The target was the sporulation lipoprotein YhcN/YlaJ from Bacillaceae.

Target sequence: MKGFISGMIVLCLLAGCQNLTGATPDVKPMQLQENAIIIQDQADEAKKIVLSMEEVVEIKGVSDNDDNIYLAPRVKHFDRFRLKEIRKTGFDSVKKRYPDATVFLSTDQKIFMELEKLEKELKNRTISEQRLKKELKKLEDMMKG

Starting antibody Fv, with VH and VL each numbered sequentially: VH: QVQLQESGPGLVKPSETLSLTCTVSGFSISNSPLHWVRQAPGKGLEWLGVIYSNGSTDYNTPFTSRLTISVDTSKNQFSLKLSSVTAADTAVYYCARLKSSSGGHWGQGTLVTVSS VL: EIVLTQSPDFQSVTPKEKVTITCRASQSIGRLFHWYQQKPDQSPKLLIKHALLLASGIPSRFSGSGSGTDFTLTINSLEAEDAATYYCQQNFDGRRTFGQGTKLEIK

Predicted starting complex, target first:
Amino acid sequence: MKGFISGMIVLCLLAGCQNLTGATPDVKPMQLQENAIIIQDQADEAKKIVLSMEEVVEIKGVSDNDDNIYLAPRVKHFDRFRLKEIRKTGFDSVKKRYPDATVFLSTDQKIFMELEKLEKELKNRTISEQRLKKELKKLEDMMKG
Amino acid sequence: QVQLQESGPGLVKPSETLSLTCTVSGFSISNSPLHWVRQAPGKGLEWLGVIYSNGSTDYNTPFTSRLTISVDTSKNQFSLKLSSVTAADTAVYYCARLKSSSGGHWGQGTLVTVSS
Amino acid sequence: EIVLTQSPDFQSVTPKEKVTITCRASQSIGRLFHWYQQKPDQSPKLLIKHALLLASGIPSRFSGSGSGTDFTLTINSLEAEDAATYYCQQNFDGRRTFGQGTKLEIK
């Protein structure tokens, strides 16, 4: 009895069973509000709003200290023919919540990947506000072009 | 470099319409929401309303029937009209860009007196 | 309607003392909350943004704290130039409601 229980515990810990068996597909957005020098409260809520859309399976996003919100949803494969409508619905939902904010929302995969990188840097506290502003300006330019 | 400046009459008769213009330089008025705020002599700040880049507005509840905020993008200006004024509308009127970048930007304020 | 209530309305303070001003929101507003300073015959000046962050050029003796409904402005070691009226402001709903103000005078 005791040896069996110990063997189960060790196997689960060694194999990382909780990571393999408890993982749901990548739906929950990364929450960033604990990064005190760059406030993420608006992006954290905006990601929840956009992820509530049935078409959206994953979301990346950041905000800055100047009420700019940058979002990149990933859309279900079968809904990609409706991307303009999905972007508009997501944008309008966030603007309704934060009418004073400037909202940048893109379904471009490259924008998604750049925002994911920024989320990790914000969580790890490896990015300054000045560098974040520079990177976000680059993303704005990519969204226009 | 960003500047806002109020202009308009300093004296308005009761029952008439108070009309002010804010001239903006250093940014396009299509880039952020723009606000009107007033302050009666010896009193606190009172938010009047906002105009957004798409032309939509939101007004403080007591002013919804009397207040109009509008924009002229070709002149980089936005305006306030407050109808049916009384002595209670005597105040310093400010236009402002209240988005939190760079400490916010306020005009210098203009006193409007409502008197016969 | 989001209402901000400041305390106190007025305070007379000796230089070098610590000053605390509070503001309570009628509902939770997260950190969409700001402090302004206004000196006589001047436009308001942003002091603290997002409850916590000093605006550009603001001395480090100023600090802000709070989230949700209860917010505090602190001035450590008051200076004569800090004599002013202080206002809290929210932008949780896009309406920029102000508190009633706290006037600080120097003894």
């Amino acid at each position: 009895m005791k040896g069996f229980i110990s063997g189960m515990i060790v196997l689960c810990l060694l194999a990382g069973c909780q990571n393999l068996t408890g993982a749901t597909p990548d739906v929950k957005p990364m929450q960033l509000q604990e990064n005190a020098i760059i406030i993420q409260d608006q992006a954290d809520e905006a990601k929840k709003i956009v992820l509530s859309m049935e078409e959206v399976v994953e979301i990346k996003g950041v905000s800055d200290n100047d009420d700019n919100i940058y979002l990149a949803p990933r859309v279900k494969h079968f809904d990609r023919f409706r991307l303009k409508e999905i972007r508009k619905t997501g944008f309008d939902s966030v603007k309704k919540r934060y009418p004073d904010a400037t909202v940048f929302l893109s379904t471009d995969q490259k924008i998604f990947m750049e925002l994911e990188k920024l989320e990790k840097e914000l969580k790890n506290r490896t990015i300054s506000e000045q560098r974040l502003k520079k990177e976000l300006k680059k993303l704005e330019d990519m969204m226009k072009g | 470099q960003v500047q806002l400046q109020e202009s308009g009459p300093g004296l308005v008769k009761p029952s008439e319409t108070l009309s002010l213009t804010c001239t903006v330089s250093g940014f396009s008025i299509s880039n952020s929401p723009l606000h009107w705020v007033r302050q009666a002599p010896g009193k606190g700040l009172e938010w009047l309303g906002v105009i957004y880049s798409n032309g939509s507005t939101d007004y403080n509840t007591p002013f919804t029937s009397r207040l109009t905020i509008s924009v002229d993008t070709s002149k980089n200006q936005f305006s306030l009209k407050l109808s049916s004024v009384t002595a209670a509308d005597t105040a310093v009127y400010y236009c402002a860009r209240l988005k939190s970048s760079s400490g916010g930007h306020w005009g210098q304020g203009t006193l409007v007196t409502v008197s016969s | 309607e989001i209402v901000l209530t400041q305390s106190p309305d007025f305070q007379s303070v000796t230089p070098k003392e610590k000053v605390t001003i509070t503001c309570r929101a009628s509902q939770s507003i997260g950190r969409l909350f700001h402090w302004y300073q206004q000196k006589p015959d001047q436009s308001p000046k942003l002091l603290i943004k997002h409850a916590l962050l000093l605006a550009s050029g603001i001395p480090s003796r100023f600090s802000g704290s709070g989230s949700g409904t209860d917010f505090t402005l602190t001035i450590n070691s008051l200076e004569a130039e800090d004599a002013a009226t202080y206002y809290c402001q929210q932008n949780f709903d896009g309406r920029r409601t102000f508190g009633q103000g706290t006037k600080l005078e120097i003894k």

All structures and outcomes described here were predicted by computation, and none was measured in an experiment.

## VL p.Arg96His

The mutation p.Arg96His in VL CDR3 left the modelled interface about level with the starting design, which remained the reference. Arginine's salt bridge with target Asp100 became a hydrogen bond, and VL Lys49 gained a hydrogen bond to the backbone of target Asn65. A full positive charge seemed dispensable here.

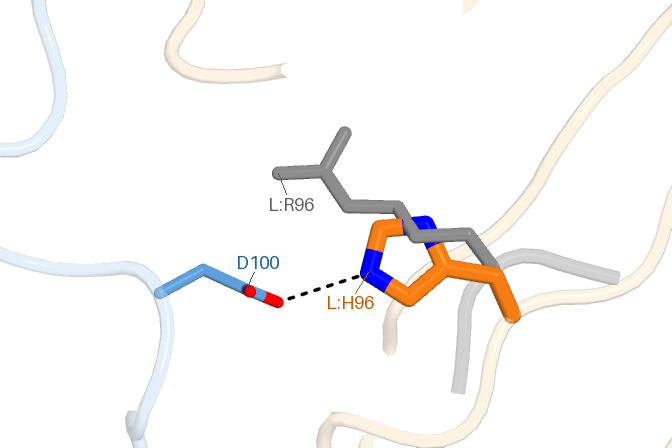
VL p.Arg96His beside target Asp100, with the old binder laid onto the new pose, the old side chain gray, the new one orange and the target blue. Throughout, dashed lines are the polar contacts of just the one model drawn; some don't hold up in repeat predictions, and the text doesn't count them.

## VL p.Arg96Asn

With p.Arg96Asn at the same position, the modelled interface deteriorated sharply. Asparagine scarcely reached target Asp100. Although VH His35 gained a hydrogen bond to that aspartate, VH Pro33 stopped packing against it, and VL Arg31 lost its salt bridge with target Asp41. Compared with histidine, asparagine was probably too short.

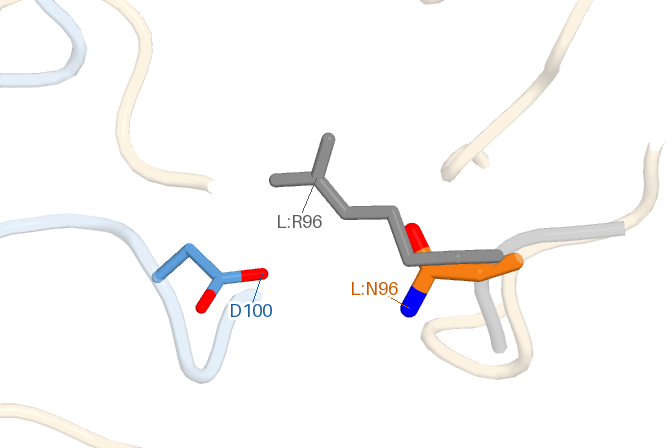
VL p.Arg96Asn beside target Asp100, with the old binder laid onto the new pose.

## VL p.Leu53Tyr

When VL CDR2 received p.Leu53Tyr, the modelled interface deteriorated. Leucine had rested against target Ile39 and Asn65. Tyrosine instead packed against target Ile37 and Asn65 and hydrogen-bonded to the target backbone from Ile37 to Ile39. However, VL Arg31 lost its salt bridge with target Asp41, and VL Leu32 left target Tyr98. Accommodating the ring may have cost more than the new bonds repaid.

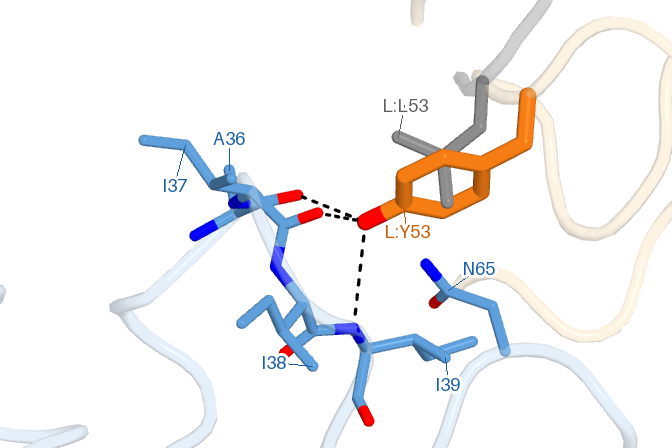
VL p.Leu53Tyr with target Ala36 to Ile39 and Asn65.

## VH p.Ser102Ile

In VH CDR3, p.Ser102Ile made the modelled interface deteriorate. Neither side chain touched the target consistently, and the backbone of VL Arg31 gained a hydrogen bond to target Asp41. The contacts did not explain the decline.

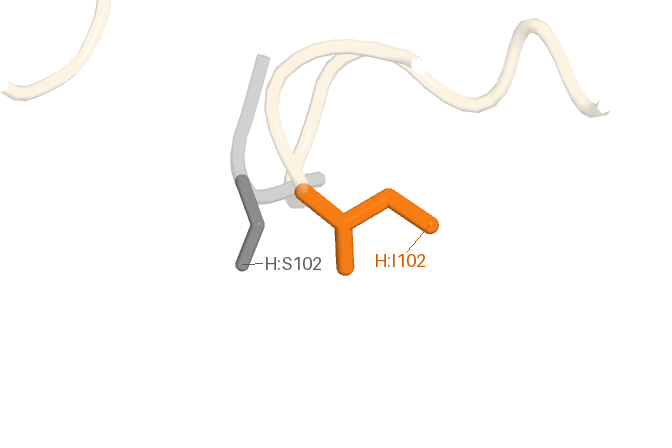
VH p.Ser102Ile, with the old binder laid onto the new pose and no target residue near enough to draw.

## VL p.Leu53Gln

The mutation p.Leu53Gln brought a large deterioration of the modelled interface. This mutant could not be placed reliably on the target, so its contacts were unknown. Together with the tyrosine result, this suggested that a compact, nonpolar side chain suited the patch at target Ile39 and Asn65.

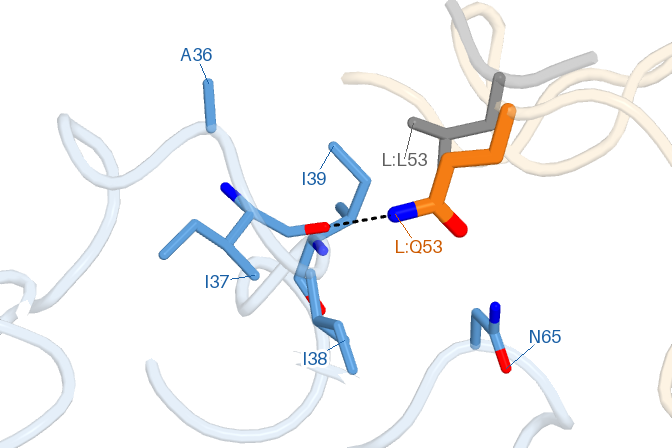
VL p.Leu53Gln with target Ala36 to Ile39 and Asn65.

## VL p.His50Asn

Introducing p.His50Asn into VL CDR2 made little difference to the modelled interface, and the reference stayed. Asparagine kept histidine's packing against target Ile39 and its hydrogen bond to the backbone of target Asn65, but not the packing against Asn65 or the bond to target Asp67. VL Arg31 traded its salt bridge with target Asp41 for a backbone hydrogen bond, and VL Leu32 left target Tyr98. The retained contacts may have been the important ones.

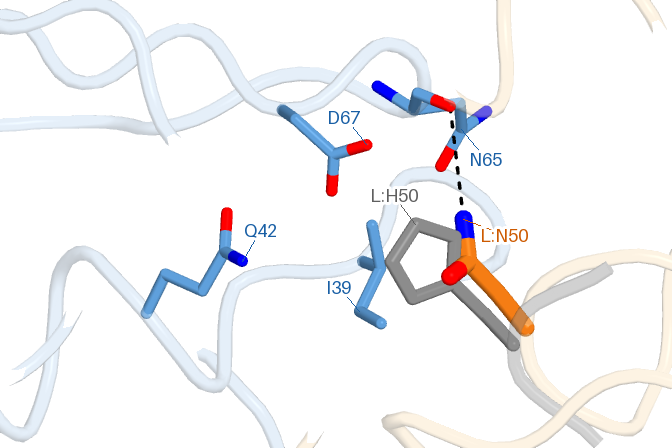
VL p.His50Asn with target Ile39, Gln42, Asn65 and Asp67.

## VL p.Asn91Lys/p.Phe92Gln

With p.Asn91Lys/p.Phe92Gln in VL CDR3, the modelled interface held roughly steady, and the pair was not kept. Lysine formed a salt bridge with target Asp67, which asparagine had only grazed. Glutamine gave up phenylalanine's packing and backbone hydrogen bond with target Arg97. Gain and loss may have cancelled.

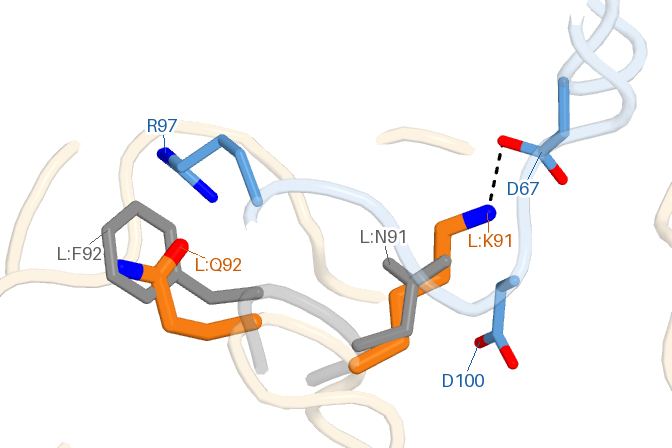
VL p.Asn91Lys/p.Phe92Gln with target Asp67, Arg97 and Asp100.

## VL p.Gly94Ala

The mutation p.Gly94Ala in VL CDR3 improved the modelled interface, and this mutant became the reference. Glycine had only brushed target Pro99 and Asp100, whereas alanine's methyl group settled against the nonpolar proline ring.

The pose also shifted. VH His35 gained a hydrogen bond to target Asp100, while VL Arg31 exchanged its salt bridge with target Asp41 for packing against target Ile39 and a hydrogen bond to the backbone of target Ala36. VL Leu32 and Phe92 stopped packing against target Tyr98 and Arg97, respectively. The benefit could have come from the methyl contact, the rearrangement or both.

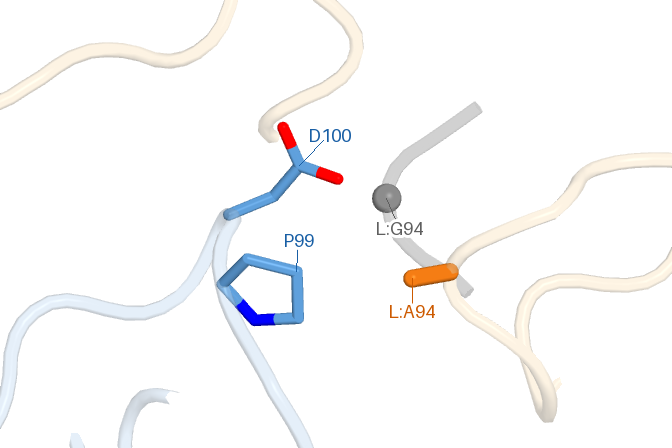
VL p.Gly94Ala with target Pro99 and Asp100.

## VL p.Leu32Phe/p.Phe92Gly

On the new reference, p.Leu32Phe/p.Phe92Gly caused the modelled interface to deteriorate severely. No dependable pose emerged. In VL CDR1, leucine had lain against target Asp41 and Gln42, and in VL CDR3 the phenylalanine backbone had hydrogen-bonded to target Arg97. Crowding by the new ring or a looser loop with glycine might have been responsible, but neither mutation was tried alone.

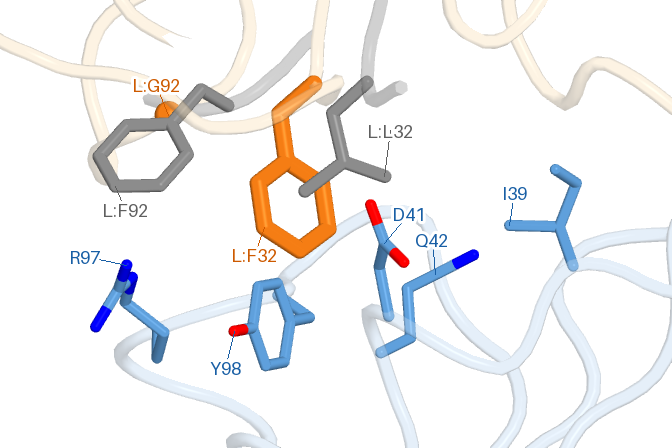
VL p.Leu32Phe/p.Phe92Gly with target Ile39, Asp41, Gln42, Arg97 and Tyr98.

## VH p.Pro33Asn/VL p.Phe92Tyr

Combining VH p.Pro33Asn/VL p.Phe92Tyr left the modelled interface essentially unchanged, and the reference stood. In VH CDR1, proline's packing against target Pro99 and Asp100 gave way to hydrogen bonds with the Pro99 backbone and Asp100, apparently an even trade. VL Tyr92 preserved the backbone bond to target Arg97.

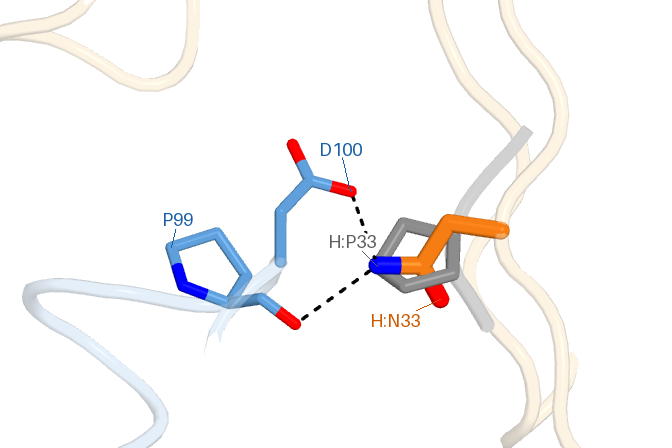
VH p.Pro33Asn with target Pro99 and Asp100.

## VH p.Tyr52Phe/p.Lys99Glu

After p.Tyr52Phe/p.Lys99Glu, the modelled interface deteriorated greatly, and the mutant's placement was uncertain. Tyrosine in VH CDR2 had leaned on target Pro99. Lysine in VH CDR3 had lain against target Asp67 and hydrogen-bonded to target Asn68 and Thr102. Repulsion between glutamate and this acidic surface was plausible, though its effect could not be separated from losing the tyrosine hydroxyl.

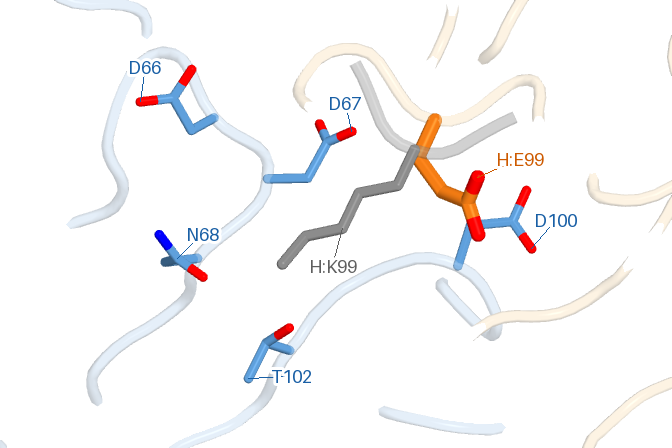
VH p.Lys99Glu with target Asp66, Asp67, Asn68, Asp100 and Thr102.

## VL p.Arg31Ser/p.Lys49Tyr

The pair p.Arg31Ser/p.Lys49Tyr produced a steep deterioration of the modelled interface. Serine in VL CDR1 kept the backbone hydrogen bond to target Asp41 and added a side-chain bond, but lost arginine's contacts with target Ala36 and Ile39. In the framework, tyrosine hardly touched target Asn65, forfeiting lysine's bond to its backbone and the salt bridge with target Asp66. VH Lys99 also lost its bond to target Asn68. Removing positive charges near an acidic surface may have hurt, but neither mutation was isolated.

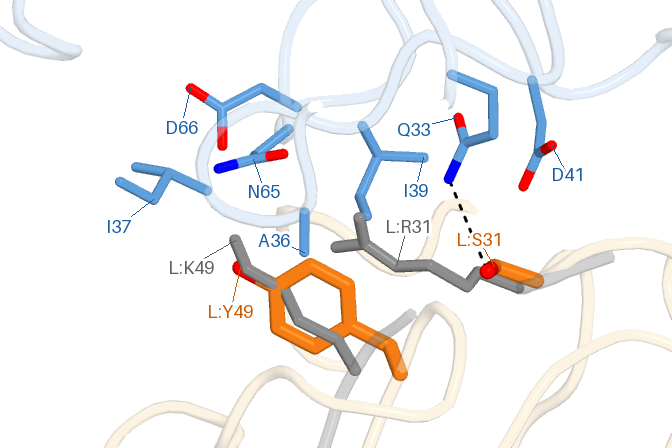
VL p.Arg31Ser/p.Lys49Tyr with target residues including Ala36, Ile39, Asp41, Asn65 and Asp66.

## VH p.Asn54Asp/VL p.Asp93Tyr

With VH p.Asn54Asp/VL p.Asp93Tyr, the modelled interface improved, and both mutations entered the reference. Position 54 in VH CDR2 had no lasting target contact before or after. In VL CDR3, tyrosine packed against target Arg97, which aspartate had scarcely reached. Aromatic rings often pair well with arginine, a possible explanation, although the VH mutation may also have contributed.

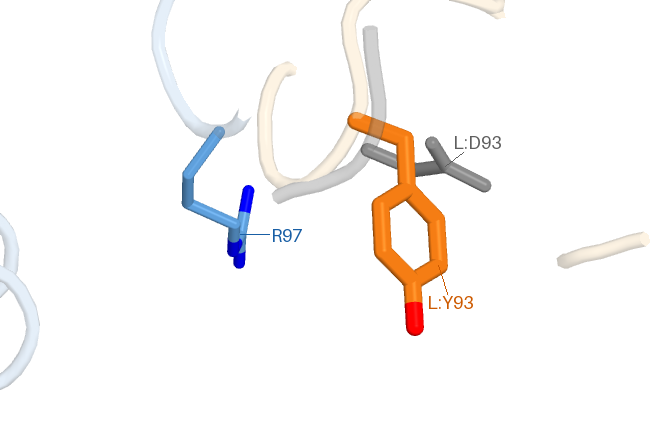
VL p.Asp93Tyr with target Arg97.

## VH p.Leu98Phe/VL p.Arg31Asn

Adding VH p.Leu98Phe/VL p.Arg31Asn improved the modelled interface, making this mutant the reference. Phenylalanine in VH CDR3, like leucine, only skimmed target Asp67 and Asp100. Asparagine in VL CDR1 retained arginine's packing against target Ile39 and backbone hydrogen bond to target Asp41. These unchanged contacts left the gain unexplained.

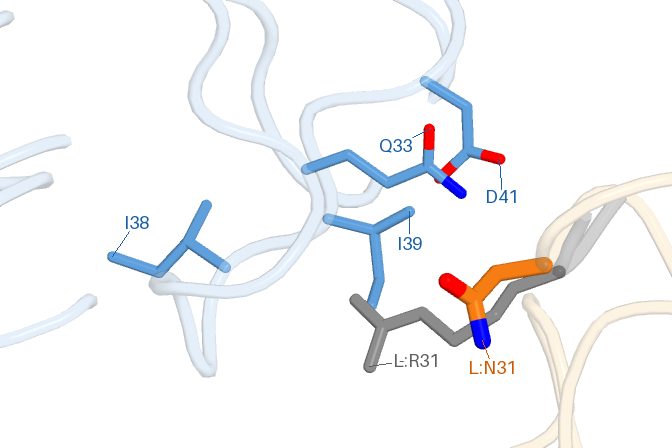
VL p.Arg31Asn with target Gln33, Ile38, Ile39 and Asp41.

## VH p.Ser100Arg/p.Ser101Lys

When VH CDR3 received p.Ser100Arg/p.Ser101Lys, the modelled interface deteriorated drastically, and no trustworthy pose was found. VH Ser100 had hydrogen-bonded to target Asp67 and the backbone of target Asn65, while VH Ser101 had rested against target Asp66. Despite their complementary charge, the longer side chains perhaps could not both fit against this loop.

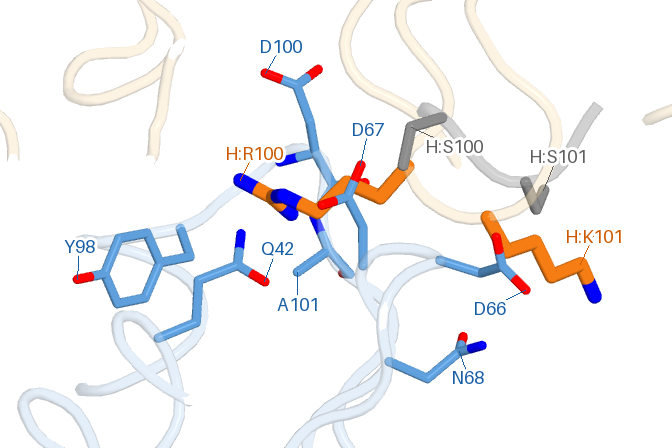
VH p.Ser100Arg/p.Ser101Lys laid onto the earlier design's pose, with target residues including Asp66, Asp67, Asn68 and Asp100.

## The final design

The best design carried VH p.Asn54Asp/p.Leu98Phe and VL p.Arg31Asn/p.Asp93Tyr/p.Gly94Ala. Its modelled interface was confidently predicted and had improved greatly over the start.

Final sequence: VH: QVQLQESGPGLVKPSETLSLTCTVSGFSISNSPLHWVRQAPGKGLEWLGVIYSDGSTDYNTPFTSRLTISVDTSKNQFSLKLSSVTAADTAVYYCARFKSSSGGHWGQGTLVTVSS VL: EIVLTQSPDFQSVTPKEKVTITCRASQSIGNLFHWYQQKPDQSPKLLIKHALLLASGIPSRFSGSGSGTDFTLTINSLEAEDAATYYCQQNFYARRTFGQGTKLEIK

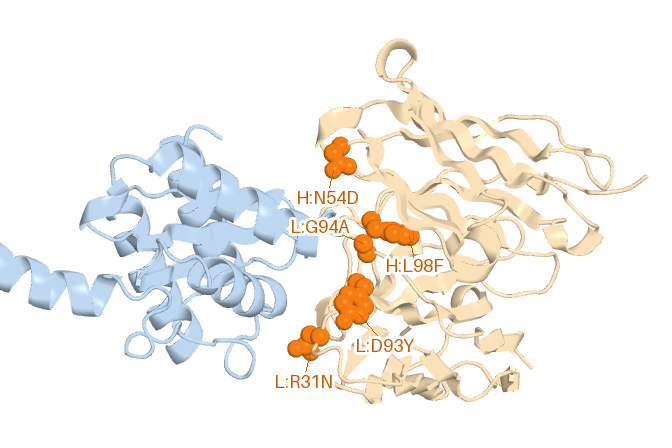
The final complex, with the target pale blue, the binder pale orange and side chains differing from the start as orange spheres.

The predictions favored a binder that met the acidic target loop from Asn65 to Asp67 with lysines at VH 99 and VL 49, small residues at VH 100 and 101, and a hydrogen-bonding side chain at VL 50. Target Asp100 called for a donor long enough to reach it from VL 96. Packing completed the site: VL Ala94 and VH Pro33 and Tyr52 against target Pro99, VL Tyr93 against target Arg97, VL Leu53 against target Asn65, and VL Leu32 against target Asp41 and Gln42.

They disfavored asparagine at VL 96, tyrosine or glutamine at VL 53, and isoleucine at VH 102. Less certainly, because the mutations came in pairs, they also argued against replacing either lysine, enlarging VL 32 alongside glycine at VL 92, or putting long basic side chains at VH 100 and 101.